# Minibinder variants against V-type proton ATPase subunit G

The target is V-type proton ATPase subunit G from Pentapetalae.

Target sequence: MASNRVQGGIQQLLTAEQEAQHIVNAAKSAKMARLKQAKEEAEREITEYRAQIEREFQRKVAESSGDSGANVKRLEHETGAKIHHLKTEASRISQDVVVMLLKHVTTVKN

Starting binder: LTEKEKIIKRIRELEGIIGILNGSLDALNKLLKASKPGSEAGEGIKALIRRAQASVGAITALIRELERRYAAVEAEEAS

Modelled complex:
């Protein structure tokens, strides 16, 4: 009841800053959780789709088992390097998206 | 693993990466809608969208190349 007189202006500012930080942190957590859930749901759906296509593709492959010589090895090396590069770029993009989400949460006010 | 099985494994790996990039694109498009037009934050979001789209395009092209290699392996086995 008389608590307002006990708290000075500095204590009111400190309390307001703590509440504002809590709200910002909660908003950050909520947005990060939604993004993570959306990614997990999308990855799960893609995994199921790929399992279906894999089964169909394996049925086509089961008819043969040939293995071509040195050209296949050279092409596999080049393909592996391309995949590694693309995986690295996708990882960097994902990290940059997280940074953007954090910036959005901390700067989004009204 | 047969050569065809190796090709399929690579295609699946690349499709998984596309899935991750599509999730990132969805998040970036939502952020772009929330940003002010012409803002520095909006331009940064657009740059990431362009990078993600370019990566999807490059991965798609590699998948098509792998499909062609699969067909070539089949043709060699049939001869």
């Amino acid at each position: 009841m008389a608590s307002n007189r006990v708290q000075g202006g500095i204590q009111q500012l400190l309390t307001a800053e703590q509440e504002a930080q809590h709200i910002v942190n909660a908003a950050k957590s909520a947005k990060m959780a939604r993004l993570k859930q959306a990614k997990e749901e999308a990855e799960r759906e893609i995994t199921e789709y790929r399992a279906q296509i894999e089964r169909e593709f394996q049925r086509k492959v089961a008819e043969s088992s040939g293995d071509s010589g040195a050209n296949v090895k050279r092409l596999e090396h080049e393909t592996g390097a391309k995949i590694h590069h693309l995986k690295t770029e996708a990882s960097r993009i994902s990290q940059d998206v997280v940074v953007m989400l954090l910036k959005h949460v901390t700067t989004v006010k009204n | 693993l047969t050569e065809k099985e190796k090709i399929i494994k690579r295609i699946r790996e690349l499709e998984g990466i596309i899935g991750i990039l599509n999730g990132s694109l969805d998040a970036l498009n939502k952020l772009l809608k929330a940003s002010k037009p012409g803002s520095e934050a909006g331009e940064g979001i657009k740059a990431l969208i362009r990078r993600a789209q370019a990566s999807v395009g490059a991965i798609t092209a590699l998948i098509r190349e792998l499909e062609r290699r699969y067909a070539a392996v089949e043709a060699e086995e049939a001869s």

All structures and binding outcomes here are computed predictions, with no experiment behind them.

## Round 1

Following the change of Ile45 to Ala, the binder is predicted to bind more tightly than the starting design. In the binder's second helix, Ile45 rests against target Met100, which Ala only grazes. The pose shifts, so the smaller side chain may let the helices settle better. This variant becomes the working design.

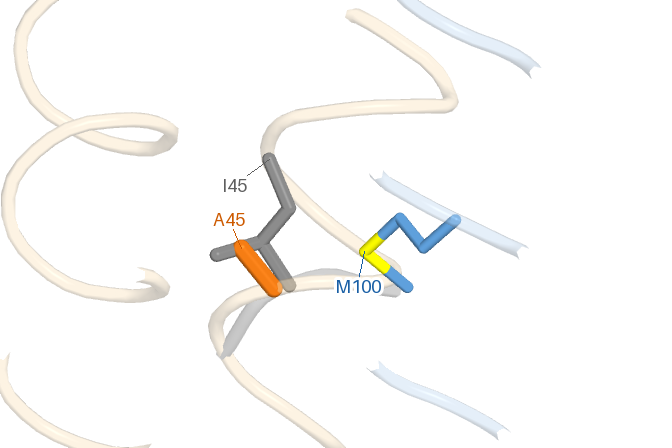
Ile45 to Ala beside target Met100, with the old side chain gray, the new one orange and the target residue blue. Each close-up shows one of several predicted models, with close polar atoms joined by dashes; a bond that most other predictions lack is treated as absent in the text.

## Round 2

The variant with Leu28 to Arg and Ala72 to Leu is modelled to engage the target far less strongly than the working design. Leu28, in the first helix, lies against target Val97, while Ala72, in the second, has no steady partner. The variant cannot be placed reliably on the target. Charge at a hydrophobic contact is a plausible cause, though neither change is tested alone. Both are dropped.

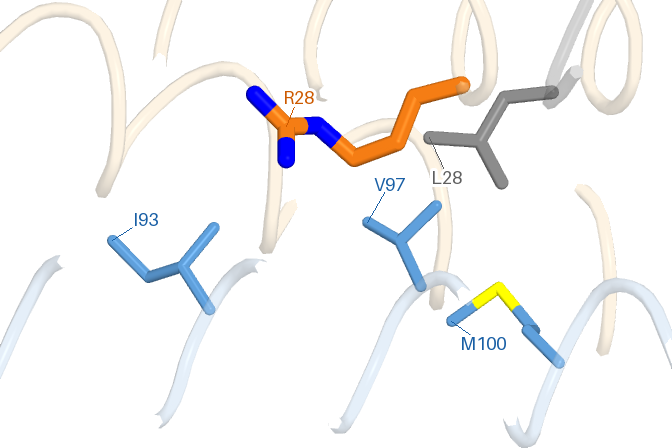
Leu28 to Arg, with target Ile93, Val97 and Met100.

## Round 3

With Ile59 changed to Asn, predicted affinity goes up sharply. Both side chains reach from the second helix to target Leu86, so the contacts alone do not explain the gain. A compact polar group may suit the shifted pose better than a branched hydrophobic one. Asn59 is kept.

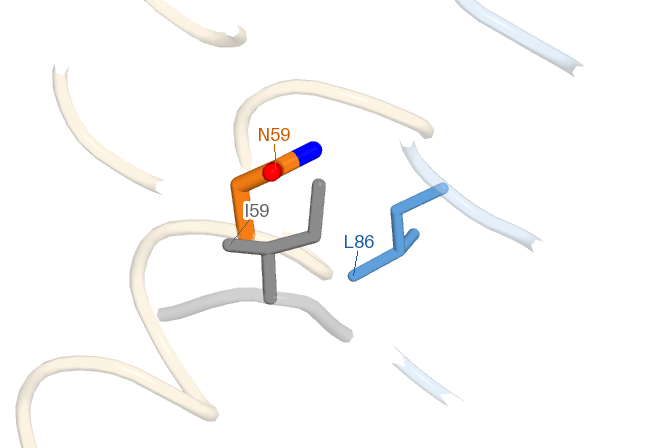
Ile59 to Asn beside target Leu86.

## Round 4

In the mutant with Leu48 to Tyr and Leu62 to Glu, both in the second helix, computed binding is diminished. Leu48 contacts target Asp96, Val97 and Met100; Tyr trades Val97 for Ile93 and hydrogen-bonds to Asp96. Glu62 keeps leucine's contact with target Lys82 and adds a salt bridge to it. However, the pose moves and binder Arg51 loses its salt bridge to Asp96, which may offset these gains. Neither change is kept.

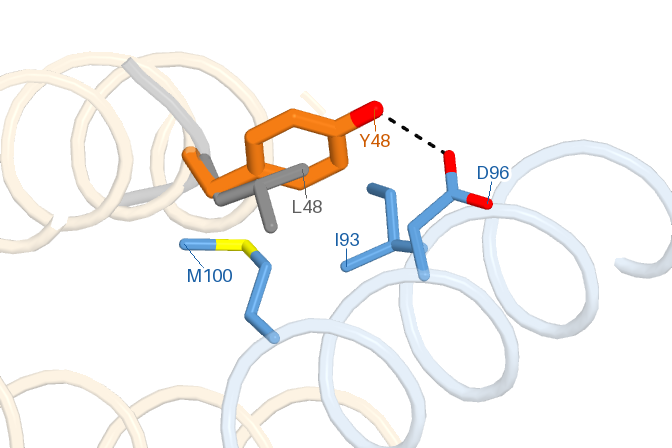
Leu48 to Tyr, with target Ile93, Asp96 and Met100.

## Round 5

Taken alone, Ser24 to Asn is expected to leave binding about as tight as in the working design. This first-helix position keeps its hydrogen bond to target Ser94 and now also presses against Ser94 and Val97, with no evident benefit. Ser24 stays.

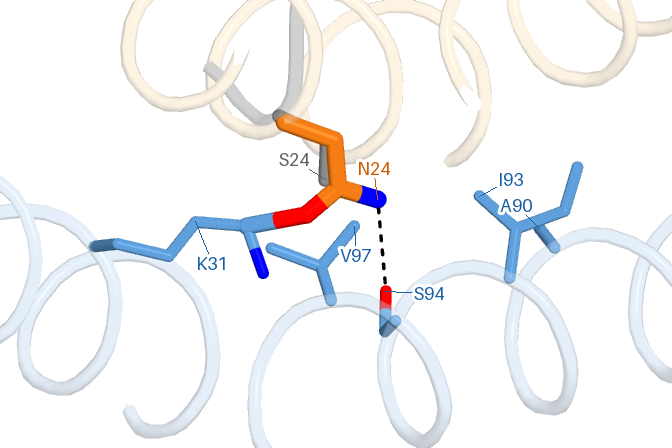
Ser24 to Asn among target residues including Ile93, Ser94 and Val97.

## Round 6

Arg64 to Met leaves predicted target engagement comparable to that of the working design. Neither side chain at this second-helix position has a lasting target contact, although binder Glu65 gains a salt bridge to target Lys82 as the pose shifts. Arg64 stays.

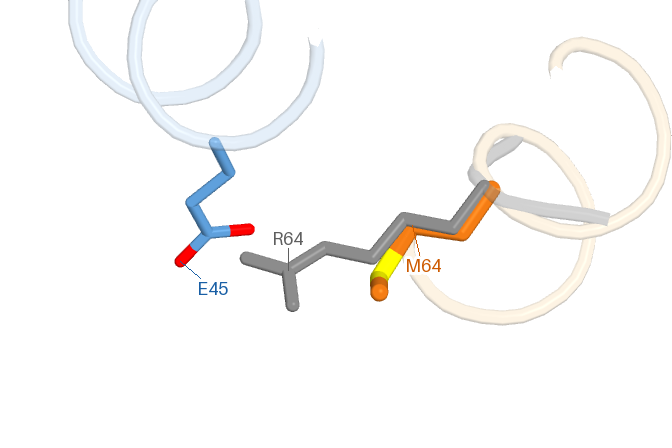
Arg64 to Met, with target Glu45.

## Round 7

Following Leu28 to Lys and Asn59 to Phe, the binder is predicted to bind far less tightly. The original residues meet target Val97 and Leu86, respectively, but the variant has no dependable bound arrangement. Charge at binder position 28, as in round 2, or aromatic bulk at 59 could be responsible. Both changes are dropped.

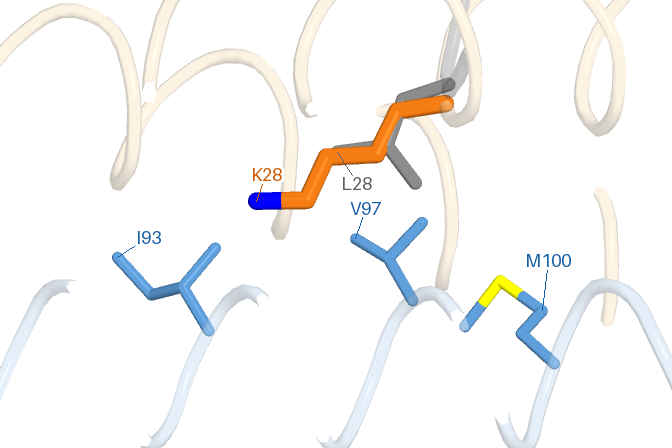
Leu28 to Lys, overlaid on the earlier pose, with target Ile93, Val97 and Met100.

## Round 8

The Leu31 to Met variant is modelled to engage the target about as strongly as the working design. From the first helix, Leu31 touches target Met100, Leu101 and His104. Met loses the histidine but keeps the hydrophobic partners, which may be why it is tolerated. Leu31 stays.

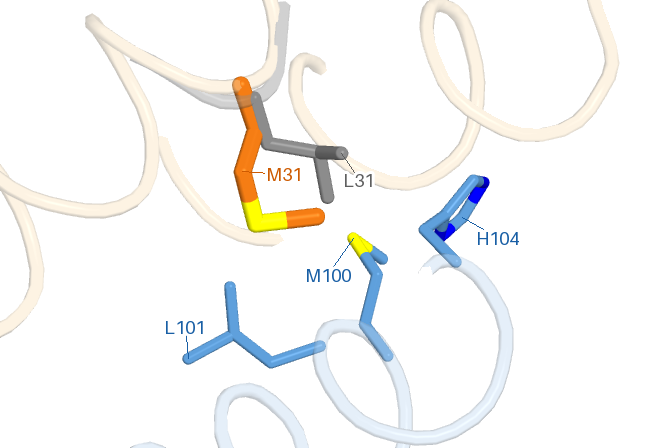
Leu31 to Met, with target Met100, Leu101 and His104.

## Round 9

With Asn59 changed to Gln, predicted affinity goes down sharply. Gln still meets target Leu86, but the pose shifts. Binder Arg51 loses its salt bridge to target Glu89 and binder Ala52 leaves target Ile93, while binder Ser24 reaches target Val97. Gln is the same amide with an extra methylene, which suggests that polarity is not enough and length matters here. Asn59 stays.

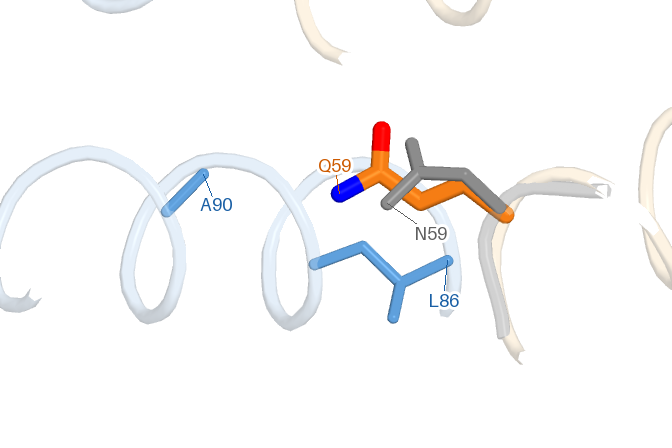
Asn59 to Gln, with target Leu86 and Ala90.

## Round 10

In the mutant with Arg10 to Asp and Leu48 to Thr, computed binding is enhanced. Position 10, in the first helix, stays against target Ile83. Thr48 only brushes target Ile93, Val97 and Met100, where Leu sat against Asp96, Val97 and Met100.

In the shifted pose, binder Glu3 leaves the like charge of target Glu76 and meets target Val72, and binder Glu13 reaches target Ile83. Target Glu89 gains a hydrogen bond from binder Ser55 but loses its salt bridge with binder Arg51. Reduced repulsion and new packing may explain the gain, though neither change can be credited alone. Both enter the working design.

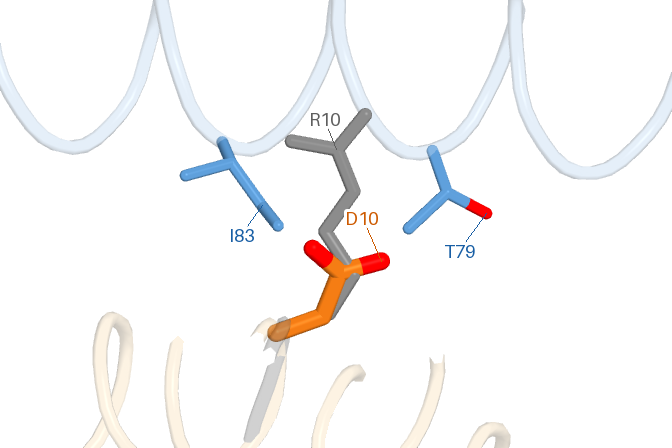
Arg10 to Asp, with target Thr79 and Ile83.

## Round 11

Taken together, Lys6 to Asn and Arg69 to Leu are expected to weaken binding. In the first helix, Asn6 still touches target Glu76 but lacks lysine's salt bridge to it. In the second, Leu69 keeps target Leu75 and adds Val72, but gives up arginine's hydrogen bond to target Thr79. New packing elsewhere, such as binder Leu21 against target Ile93, apparently does not make up for the lost polar contacts. Neither change is kept.

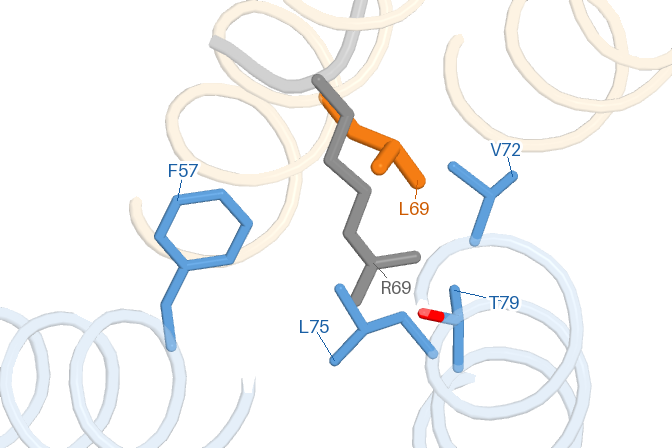
Arg69 to Leu, with target Phe57, Val72, Leu75 and Thr79.

## Round 12

Arg69 to Gln reduces predicted target engagement relative to the working design. Arg lies along target Leu75 and hydrogen-bonds to target Thr79, whereas Gln holds no steady contact. Although polar, it probably lacks the reach. Arg69 stays.

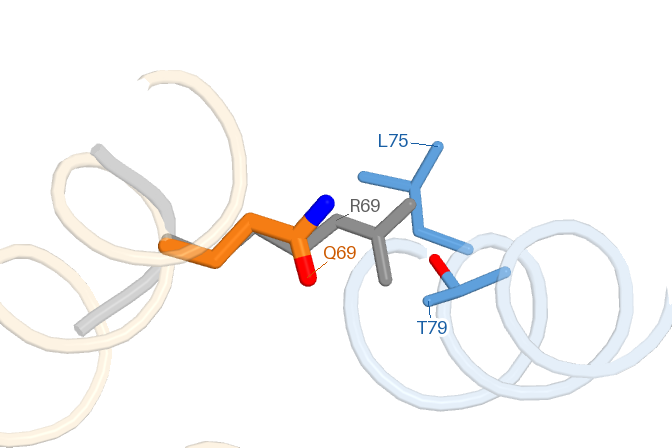
Arg69 to Gln, with target Leu75 and Thr79.

## Round 13

Following Ile20 to Val, the binder is predicted to bind about as tightly as the working design. Either side chain only skims target Ser94 from the first helix, so trimming a carbon probably removes little. Ile20 stays.

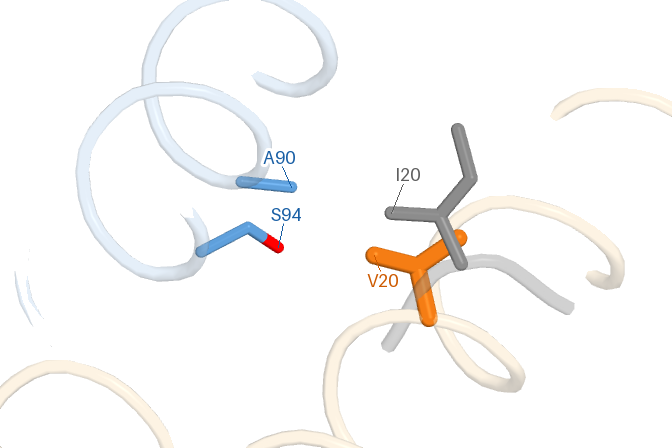
Ile20 to Val, with target Ala90 and Ser94.

## Round 14

The Leu32 to Lys variant is modelled to engage the target about as strongly as the working design. The pose shifts, but this first-helix position has no consistent target partner before or after, which may be why it accepts a charge. Leu32 stays.

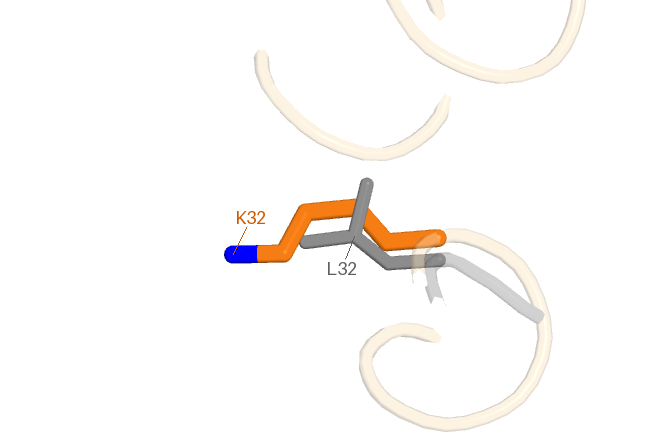
Leu32 to Lys, with no target residue close enough to draw.

## Round 15

With Leu31 changed to Lys, predicted affinity drops steeply. Leu31 sits against target Met100 and His104, while Lys hardly reaches His104. As the pose moves, binder Ile17 leaves target Leu86 and binder Ser55 loses its hydrogen bond to target Glu89. Since Met is tolerated in round 8, the site appears to need a hydrophobic side chain. Leu31 stays.

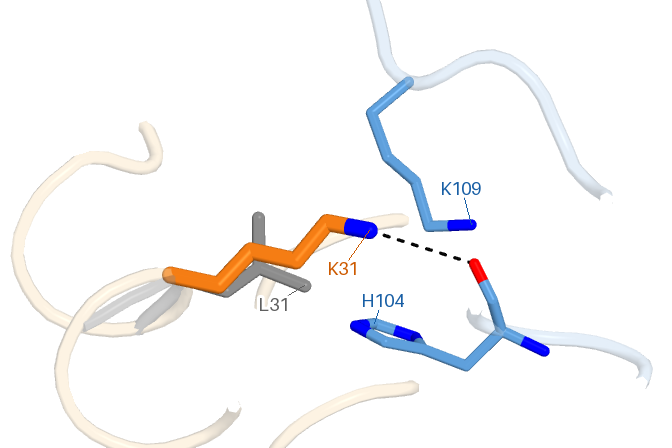
Leu31 to Lys, with target His104 and Lys109.

## Round 16

In the Leu14 to Tyr mutant, computed binding is diminished. This first-helix position keeps target Ile83 and adds Leu86, and binder Arg51 regains its salt bridge to target Glu89. However, binder Glu3 leaves target Val72, and the polar links from binder Lys6 and Ser55 to target Glu76 and Glu89 break. The larger ring may disturb the surrounding fit. Leu14 stays.

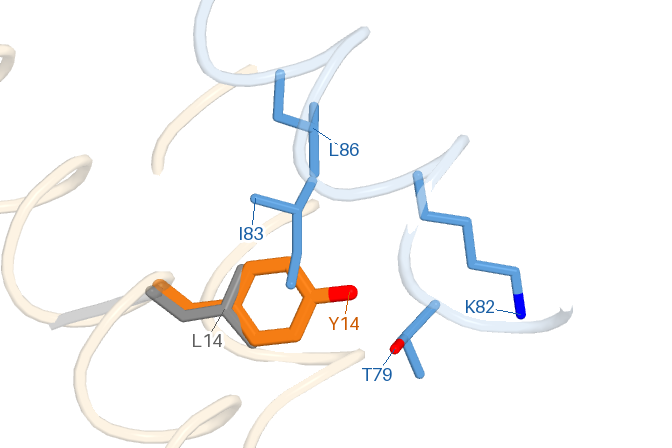
Leu14 to Tyr, with target Thr79, Lys82, Ile83 and Leu86.

## Round 17

On its own, Lys46 to Asp is expected to leave binding about as tight as before. Neither residue makes a stable target contact from this second-helix position, so the charge reversal seems to matter little. Lys46 stays.

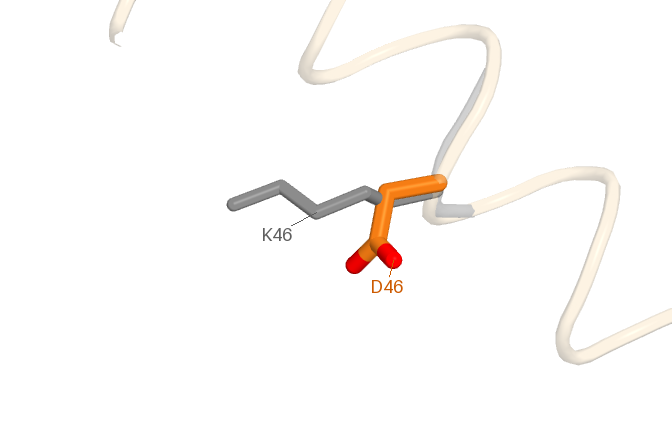
Lys46 to Asp, with no target residue near enough to show.

## Round 18

Glu40 to Asp leaves predicted target engagement comparable to that of the working design. The change shortens an acidic side chain in the second helix, and neither form has a regular target partner. Glu40 stays.

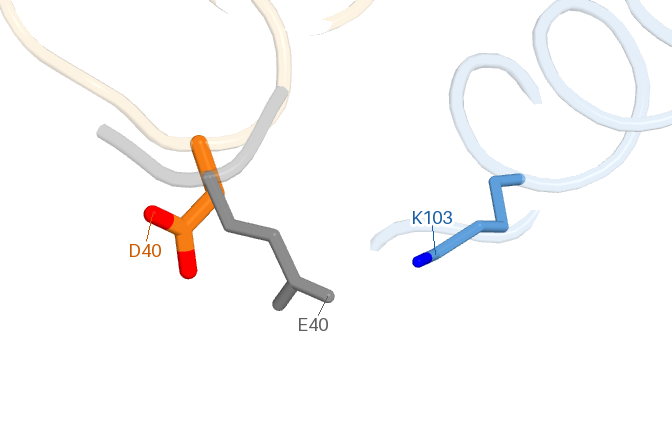
Glu40 to Asp, with target Lys103.

## The final design

The best design overall carries Arg10 to Asp, Ile45 to Ala, Leu48 to Thr and Ile59 to Asn. It is predicted to bind far better than the starting design, and its interface is modelled with confidence.

Final binder: LTEKEKIIKDIRELEGIIGILNGSLDALNKLLKASKPGSEAGEGAKATIRRAQASVGANTALIRELERRYAAVEAEEAS

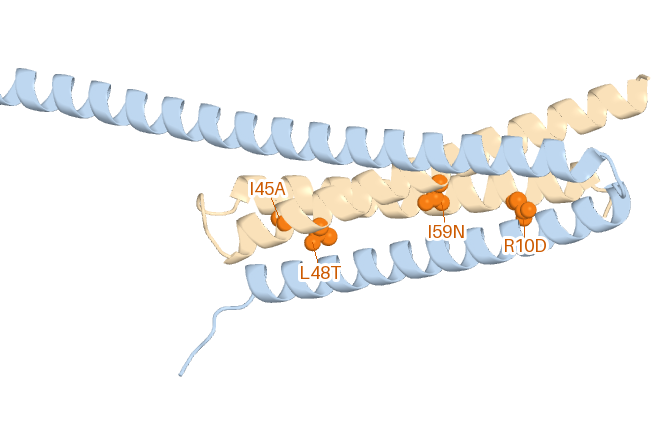
The final complex, with the target pale blue, the binder pale orange and the side chains that differ from the start as orange spheres.

## What this target wants from a binder

The predictions favor a hydrophobic stripe on the binder's first helix: Leu14, Ile17, Leu21, Leu28 and Leu31, following the target's helical face from Ile83 to His104. Leu fares better than Tyr at binder position 14, and Leu or Met suits 31.

They also favor polar contacts around that stripe. Binder Arg69 supplies a long hydrogen-bond donor for target Thr79. Binder Lys6, Glu13, Arg51 and Arg68 form salt bridges with target Glu76, Lys87, Asp96 and Glu54, respectively, though none of these is tested alone.

On the second helix, the predictions prefer compact residues: Ala at 45 near target Met100 and, above all, Asn at 59 against target Leu86. Binder Thr48 is supported only in combination with Asp10.

They argue against Lys at binder position 31, Gln or Ile at 59, shortening Arg69 and, on the evidence of paired changes only, positive charge at 28. The changes tried at 20, 24, 32, 40, 46 and 64 make little predicted difference.